# Side-chain changes in a minibinder against invasion associated locus B

The target was invasion associated locus B from Acetobacter, possibly just one domain of the protein.

Target sequence: MAVGVGPALAATGKPAAPATSQPQASPTTLTGTSGPWNYRCVFPGANVTTSPVLCVMEQSLAMQDAQKKTVPLGAVIFARAQVDNKTPLSGRPWRLTVETPLGLSLKTQPRVAADKGAPLTLVWQSCVSTGCLASADLTDDQVKYLRHAKQGHIMADKLAGGVLTINFDLLGADDGLKALDGWISPGTSH

Starting binder, 63 residues: MDDDELIDRILKALDKSLKEEIKKGDYKIKIASDDGGPVKLKPEILRKIIMNVLKFILRQQFR

Here is the predicted structure of the unmutated complex.
């Protein structure tokens, strides 16, 4: 066998040893929208038939102030939570996360309710420069209820007393979550 | 690749994707507005709000 003959060298019978560096594929993001919801899954590389690392559906919330300027209020996010590497993402619960404005009381937990349903209590996790974050894992019944509701309400106690209520849309959430599930577990038959 | 390196690569991809969606006007925002017209939020503020949540969620996913 000629050694050092050009780039046309080919392994015969055995794979060549890998090069000294491996090319790292960039993560791939698939995105979509459903009404006011933005959703996406992130895959670790180019192959979207493998499990994504993260799937989220979020609704960003804003309002106008007295000067007609747009002011952010926060966000509502559904995500599949992965707390170990044994359970596939499709077998993990949906986690609801909210981002609220700063300056709320952290002595009581924030709550989310849909339509006329009972409030779901979240747990404050952290405050960052853009707001405070709270989350809870959803039971199957809670997910089912939210997927069939029309309007959601975030409620949190103010420092000076009273309750801040932030309204959001739940219309389109079922379709968005179905789309994410499709990316988590692409076509199982055929 | 370790988890911190993978997380950083995923966060960069998320930020790039989000920046492009906002720039194109593809990113939806729920607005309580009486004006009826489109309401603009500064792209860098919107991106920071969402990226802070995604960072938090992603880091929970790997812990």
């Amino acid at each position: 066998m000629a050694v050092g003959v050009g780039p046309a060298l080919a392994a015969t019978g055995k794979p060549a040893a890998p090069a000294t560096s491996q090319p790292q594929a960039s993560p791939t993001t698939l995105t979509g929208t459903s009404g006011p919801w933005n959703y996406r899954c992130v895959f670790p590389g180019a192959n979207v038939t493998t499990s994504p690392v993260l799937c989220v559906m979020e609704q960003s919330l804003a309002m106008q102030d007295a000067q007609k300027k747009t002011v952010p209020l926060g966000a509502v996010i559904f995500a599949r939570a992965q707390v170990d590497n044994k359970t596939p993402l499709s077998g993990r619960p949906w986690r609801l996360t909210v981002e609220t404005p700063l300056g709320l009381s952290l002595k009581t937990q924030p709550r989310v309710a849909a339509d006329k349903g009972a409030p779901l209590t979240l747990v404050w996790q952290s405050c960052v420069s853009t707001g405070c974050l709270a989350s809870a894992d959803l039971t199957d019944d809670q997910v089912k209820y939210l997927r069939h509701a029309k309007q959601g309400h975030i409620m949190a106690d103010k420092l000076a007393g009273g309750v801040l209520t932030i309204n959001f849309d739940l219309l389109g959430a079922d379709d968005g979550l179905k789309a994410l599930d499709g990316w988590i577990s692409p076509g199982t038959s055929h | 690749m370790d988890d911190d390196e993978l997380i950083d690569r995923i966060l960069k991809a998320l930020d790039k994707s989000l920046k492009e969606e906002i720039k194109k006007g593809d990113y939806k925002i729920k607005i309580a507005s009486d004006d009826g017209g489109p309401v603009k939020l500064k792209p860098e503020i919107l991106r920071k709000i969402i990226m802070n949540v995604l960072k938090f969620i992603l880091r929970q996913q790997f812990r």

The site lay mostly on the target's strands. The binder's first helix rested against target P27, R40 and V42, and its long loop paired with the backbone of target S60 and A62. Its second helix covered target P72, I77 and L133, near the acidic E58 and E99. Nothing was measured in a laboratory: all structures and outcomes here were computed.

## Mutant 1

Three changes were made to the starting binder: L to Y at position 18, E to R at 21 and K to R at 48. L18 had grazed target R40, E21 had met target T31 and formed a salt bridge with R40, and K48 had touched target T130.

Together they were expected neither to help nor to hurt. Y18 hydrogen-bonded to target R40 and E58, but the salt bridge and position 48's contact disappeared, so gains may have offset losses.

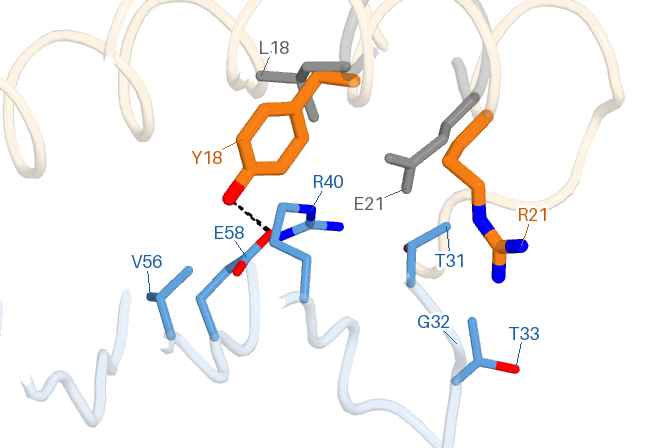
Changes E21R and L18Y near target T31, R40 and E58, with old side chains gray, new ones orange and target residues blue. The close-ups each come from a single predicted structure, whose polar contacts are dashed; a bond that most other predictions lack is treated as absent in the text.

## Mutant 2

This mutant changed R to I at position 9, K to H at 30 and V to T at 39. R9 had hydrogen-bonded to the backbone of target A25, K30 had formed a salt bridge with target D169, and V39 had touched target T70.

Predicted stability stayed about level. Both polar links were lost, but H30 reached target F168 and kept the backbone pairing with target S60 and A62, which perhaps mattered more.

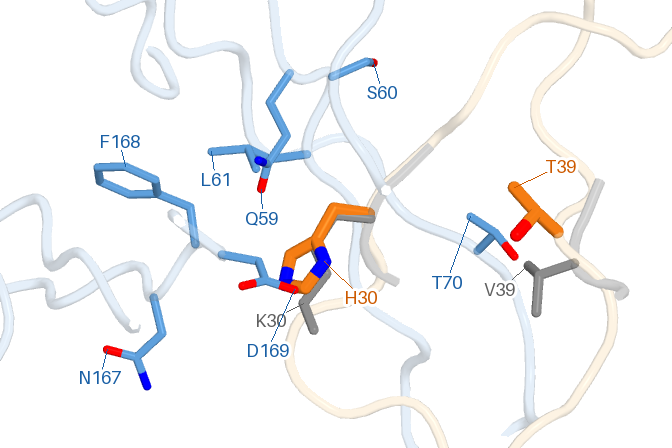
K30H and V39T near target Q59, L61, T70 and D169.

## Mutant 3

Next came L to M at position 14, D to Y at 35 and I to W at 50. L14 had lain against target R40, V42 and L54, D35 had brushed target Q64, and I50 had touched target E58.

The combination was predicted to destabilize the complex. M14 kept the same partners, Y35 rested on target Q64, and W50 spread over target R40, V56 and E58. The bulky tryptophan may have fitted poorly among these charges, although the contacts showed no clear fault.

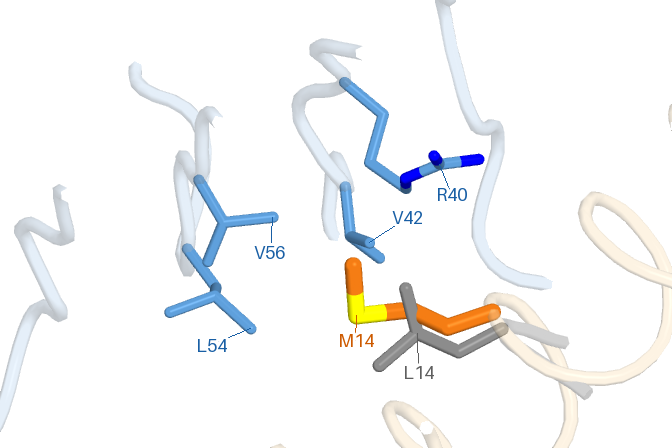
L14M beside target R40, V42, L54 and V56.

## Mutant 4

The changes were I to V at position 29, in the loop, and V to D at 53, in the second helix. I29 had scarcely reached target S60 and A62, while V53 had contacted target I77, E99 and L133.

The pair was expected to help, and this mutant became the best design so far. V29 settled against target S60. D53 kept the I77 contact but brought a negative charge close to target E99, which would normally be unfavorable. The contacts did not explain the gain, and neither change was tested alone.

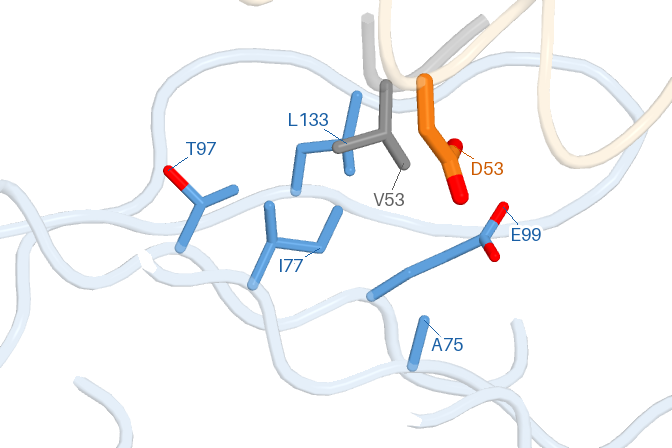
V53D near target I77, E99 and L133.

## Mutant 5

On this new background, A changed to E at position 13 and K to R at 28. A13 had touched target P27, and K28 had lain against target T33 and P36.

The predicted effect was negligible. R28 reproduced the lysine's contacts, while E13 added hydrogen bonds to target T29. Such surface bonds may do little more than replace bonds to water.

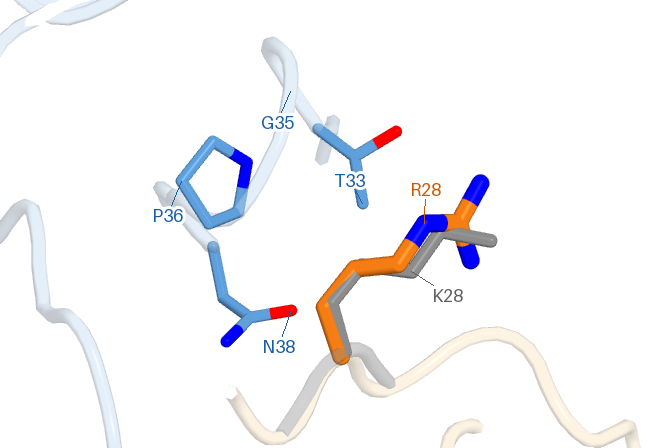
K28R beside target T33, P36 and N38.

## Mutant 6

A single change, D to P at position 35, replaced a loop residue that had no lasting contact with the target.

The complex was predicted to be about as stable as before. P35 also stayed clear of the target, and the loop apparently tolerated its rigid ring.

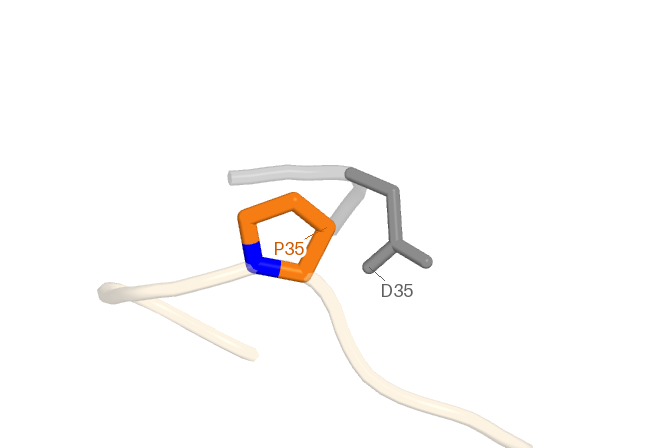
D35P, with no target residue close enough to be drawn.

## Mutant 7

This mutant combined M to W at position 1, I to D at 50 and D to K at 53. M1 had been free of the target, I50 had now only skimmed target E58 and S60, and D53 had sat by target I77 and E99.

These changes were expected to hurt badly. K53 formed salt bridges with target E58 and E99, but D50 placed a like charge beside E58, and W1 made no steady contact. Repulsion at 50, or the cost of burying a long charged lysine, may have outweighed the bridges.

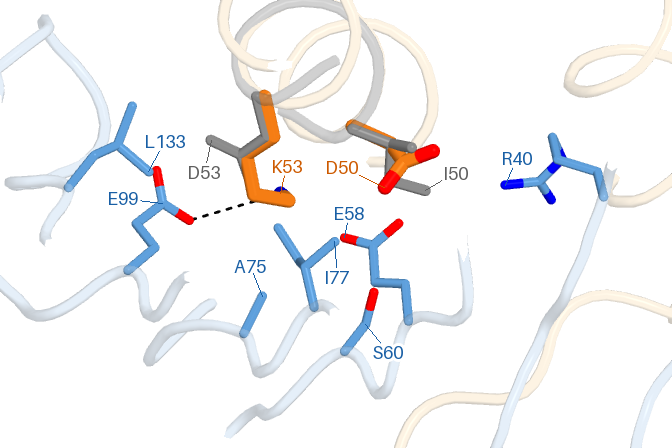
D53K and I50D near target E58, I77 and E99.

## Mutant 8

The changes were L to Y at position 14, E to V at 21 and A to L at 32. L14 had covered target R40, V42 and L54, E21 had paired with R40, and A32 had bonded to the backbone of target A62.

A less stable complex was predicted. Y14 hydrogen-bonded to target R40 and E58, and L32 reached target L73, but V21 lost the salt bridge. Mutant 1 had tolerated that loss, albeit with different accompanying changes, so a poorer fit at 14 was another possible cause.

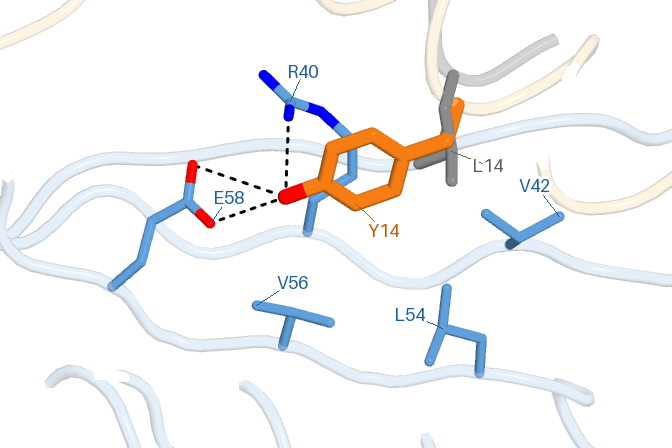
L14Y among target R40, V42, L54 and E58.

## Mutant 9

Here V changed to P at position 29, I to A at 45 and D to I at 53. V29 had touched target S60, I45 had had no steady partner, and D53 had neighbored target I77 and E99.

The set was predicted to destabilize the complex severely. I53 lay against target I77 and E99, and P29 still met S60, but binder K28 lost target T33 and P36. Proline may have distorted the loop. Removing the like-charge pair at 53 was not enough to compensate.

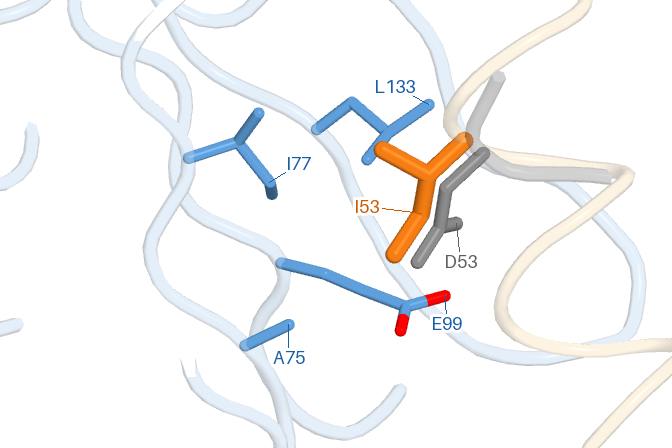
D53I near target A75, I77, E99 and L133.

## Mutant 10

Three changes followed: R to F at position 9, K to D at 28 and I to R at 50. R9 had contacted target A25 and P27, K28 had rested on target T33 and P36, and I50 had grazed target E58 and S60.

They were expected to hurt. F9 reached target P44 but lost the bond to A25, and D28 kept only a backbone bond to target N38. R50 formed a salt bridge with target E99, yet this was the third unfavorable mutant with a bulky or charged residue at 50, suggesting that the position suited neither.

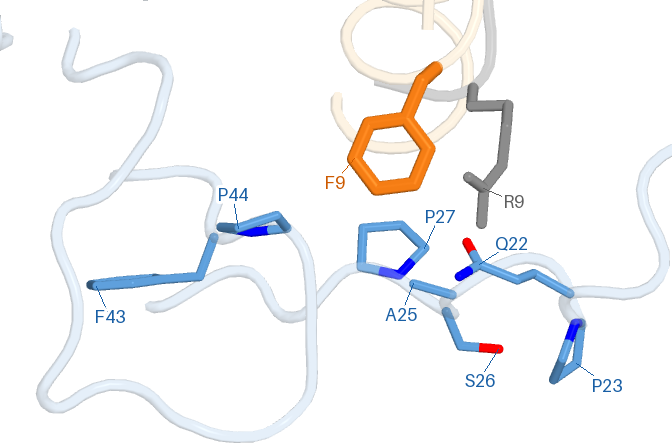
R9F beside target A25, P27 and P44.

## Mutant 11

This mutant changed L to K at position 18 and F to P at 62. L18 had only brushed target R40, and F62 target V83.

The pair was predicted to destabilize the complex greatly, and no reliable binding arrangement emerged. Lysine might have been repelled by target R40, or proline might have disturbed the end of the second helix, but there were no dependable contacts to check.

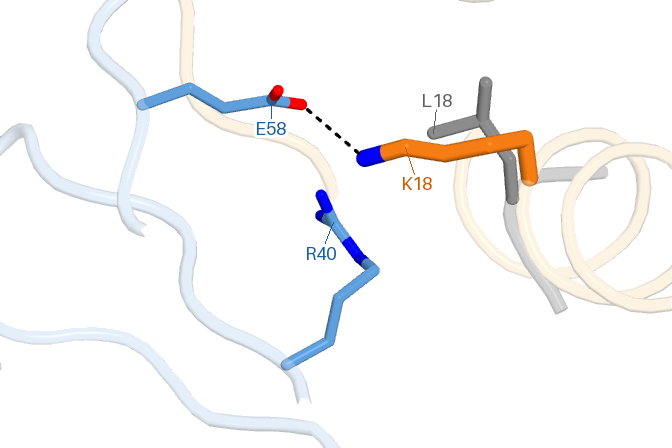
L18K near target R40 and E58.

## Mutant 12

The changes were L to N at position 41, F to H at 56 and Q to W at 61. L41 had covered target T70 to P72, F56 had touched target Q125, S126 and L133, and Q61 had met target A81.

Little difference in stability was predicted. N41 retained only target T70, now with a hydrogen bond, and H56 only L133. W61 spread across target A79 to A81, V83 and R95, plausibly making up for the lost packing.

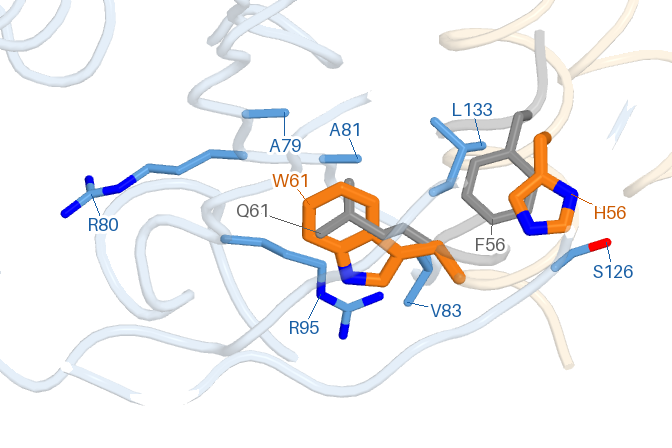
Q61W and F56H near target A81, R95 and L133.

## Mutant 13

Two loop residues changed, Y to R at position 27 and K to R at 30. Y27 had hydrogen-bonded to target E58 and S60, and K30 had paired with target D169.

The two arginines were expected to hurt. R27 gained a salt bridge with target E58 but approached the positive target R40, while R30 lost the bridge to D169. Binder K28 also slipped off target T33 and P36, so repulsion may have unsettled the loop.

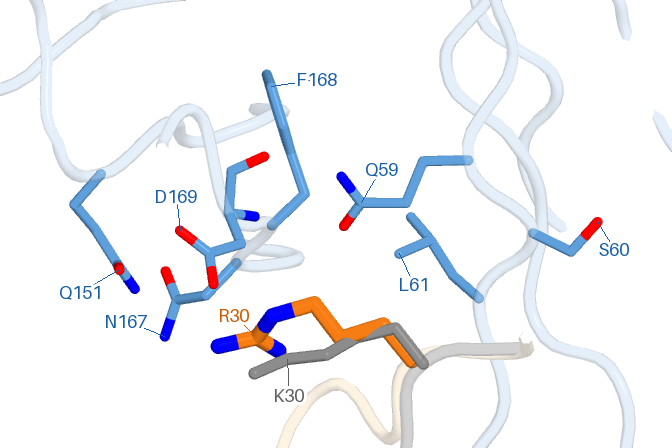
K30R near target L61, F168 and D169.

## Mutant 14

The only change was I to F at position 49 in the second helix, where isoleucine had touched just target P72.

Phenylalanine was predicted to stabilize the complex, making this mutant the best design so far. F49 contacted target P72, G74, E99 and T130, and binder I45 also came to rest on P72. The broad ring probably filled space that isoleucine had left open.

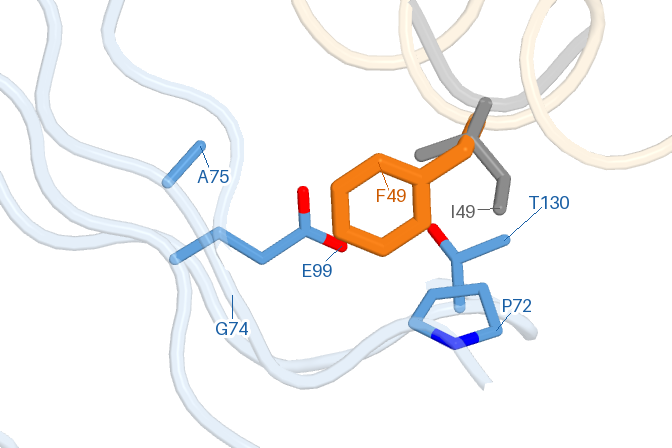
I49F among target P72, G74, E99 and T130.

## Mutant 15

With F49 in place, I changed to V at position 10, K to N at 30 and S to E at 33. I10 had lain on target V42 and V53, K30 had bridged to target D169, and S33 had lacked a steady contact.

The three were expected to help and were carried forward. V10 kept both partners, and E33 grazed target M63. N30 preserved the backbone pairing and traded the salt bridge for a hydrogen bond to target Q59. That short polar link may have suited the strand edge, though its contribution was not isolated.

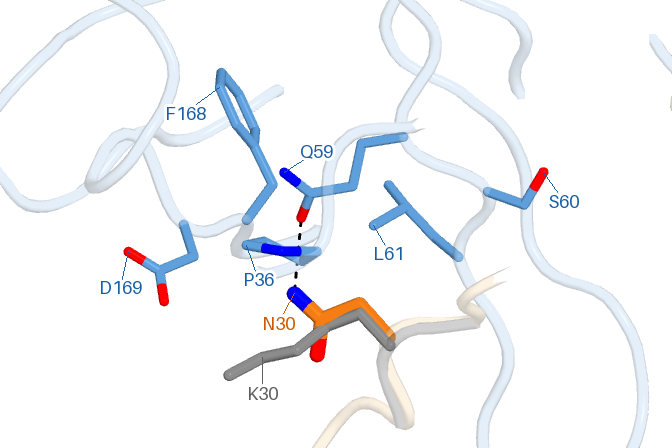
K30N near target Q59, S60, L61 and D169.

## Mutant 16

This mutant changed Y to V at position 27. The tyrosine had contacted target N38 and hydrogen-bonded to target S60.

The change was expected to be roughly neutral. V27 hardly reached target N38, while binder V29 regained contact with S60. The ring therefore seemed dispensable here, and any harm from R27 in mutant 13 more likely came from what arginine introduced.

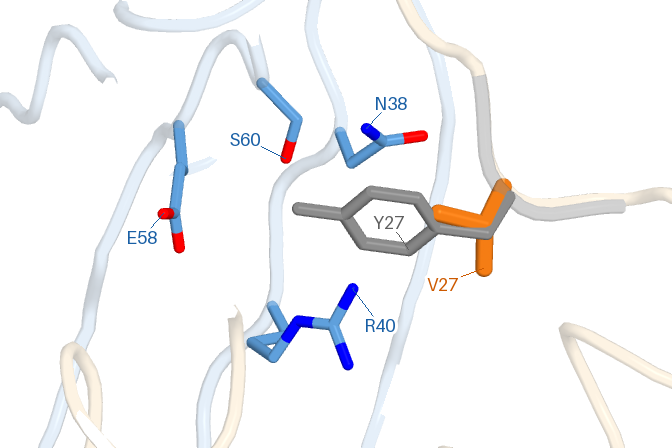
Y27V near target N38, R40, E58 and S60.

## Mutant 17

The changes were D to L at position 34 and L to H at 41. D34 had skimmed target Q64, and L41 had rested on target T70 and P72.

Predicted stability hardly moved, although the binder shifted on the target. L34 met target M63, L73 and I166, whereas H41 only brushed P72. One hydrophobic patch appeared to have been exchanged for another.

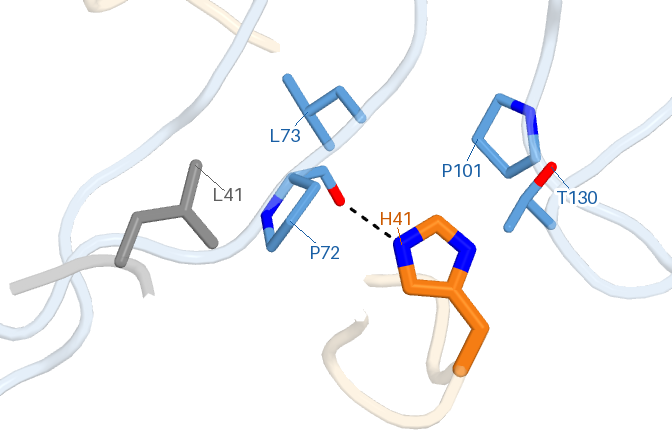
L41H near target P72 and L73, with the old binder laid onto the new pose.

## Mutant 18

This mutant combined I to D at position 31, I to V at 50 and Q to E at 60. I31 had touched target A62 and M63, I50 had grazed target E58 and S60, and Q60 had lain loosely near target R95.

The combination was predicted to stabilize the complex and was kept. D31 and V50 made only marginal contacts, but E60 formed a salt bridge with target R95. This charge pair was the most evident explanation, though it was never tested separately.

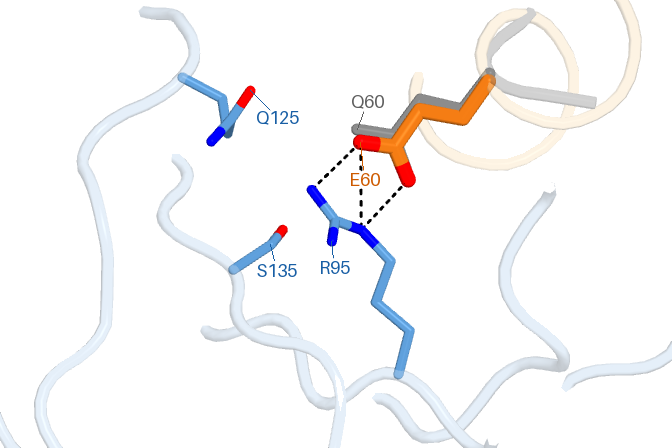
Q60E near target R95, Q125 and S135.

## What the predictions favor

Mutant 18 was the best design overall, carrying the changes from mutants 4, 14, 15 and 18. Its interface was modelled with confidence, and its complex was predicted to be far more stable than the starting one.

Final sequence: MDDDELIDRVLKALDKSLKEEIKKGDYKVNDAEDDGGPVKLKPEILRKFVMNDLKFILREQFR

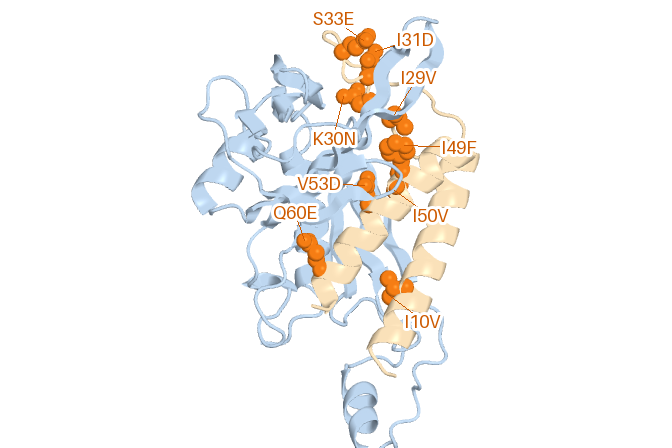
The final complex, with the target pale blue, the binder pale orange and side chains that differ from the start as orange spheres.

The predictions favored nonpolar binder residues over the target's strands: V10 and L14 on target V42, and F56 and I57 around target L133 and I77. The clearest single preference was an aromatic ring at binder position 49, beside target P72 and T130. In the loop, binder positions 30 and 32 paired with the backbone of target S60 and A62.

With less certainty, because they arrived in groups, the predictions favored asparagine at binder position 30 facing target Q59, glutamate at 60 facing target R95, and valine at 29 and 50. Aspartate at 53 belonged to this set too, despite its acidic neighbors. Binder positions 27, 35 and 41 tolerated some substitution.

The choices to avoid, each seen only alongside other changes, were bulky or charged residues at binder position 50, methionine or tyrosine at 14, lysine or isoleucine at 53, arginines at 27 and 30 together, and proline at 29 or 62. Added salt bridges to target E58 or E99 appeared only in mutants predicted to form less stable complexes.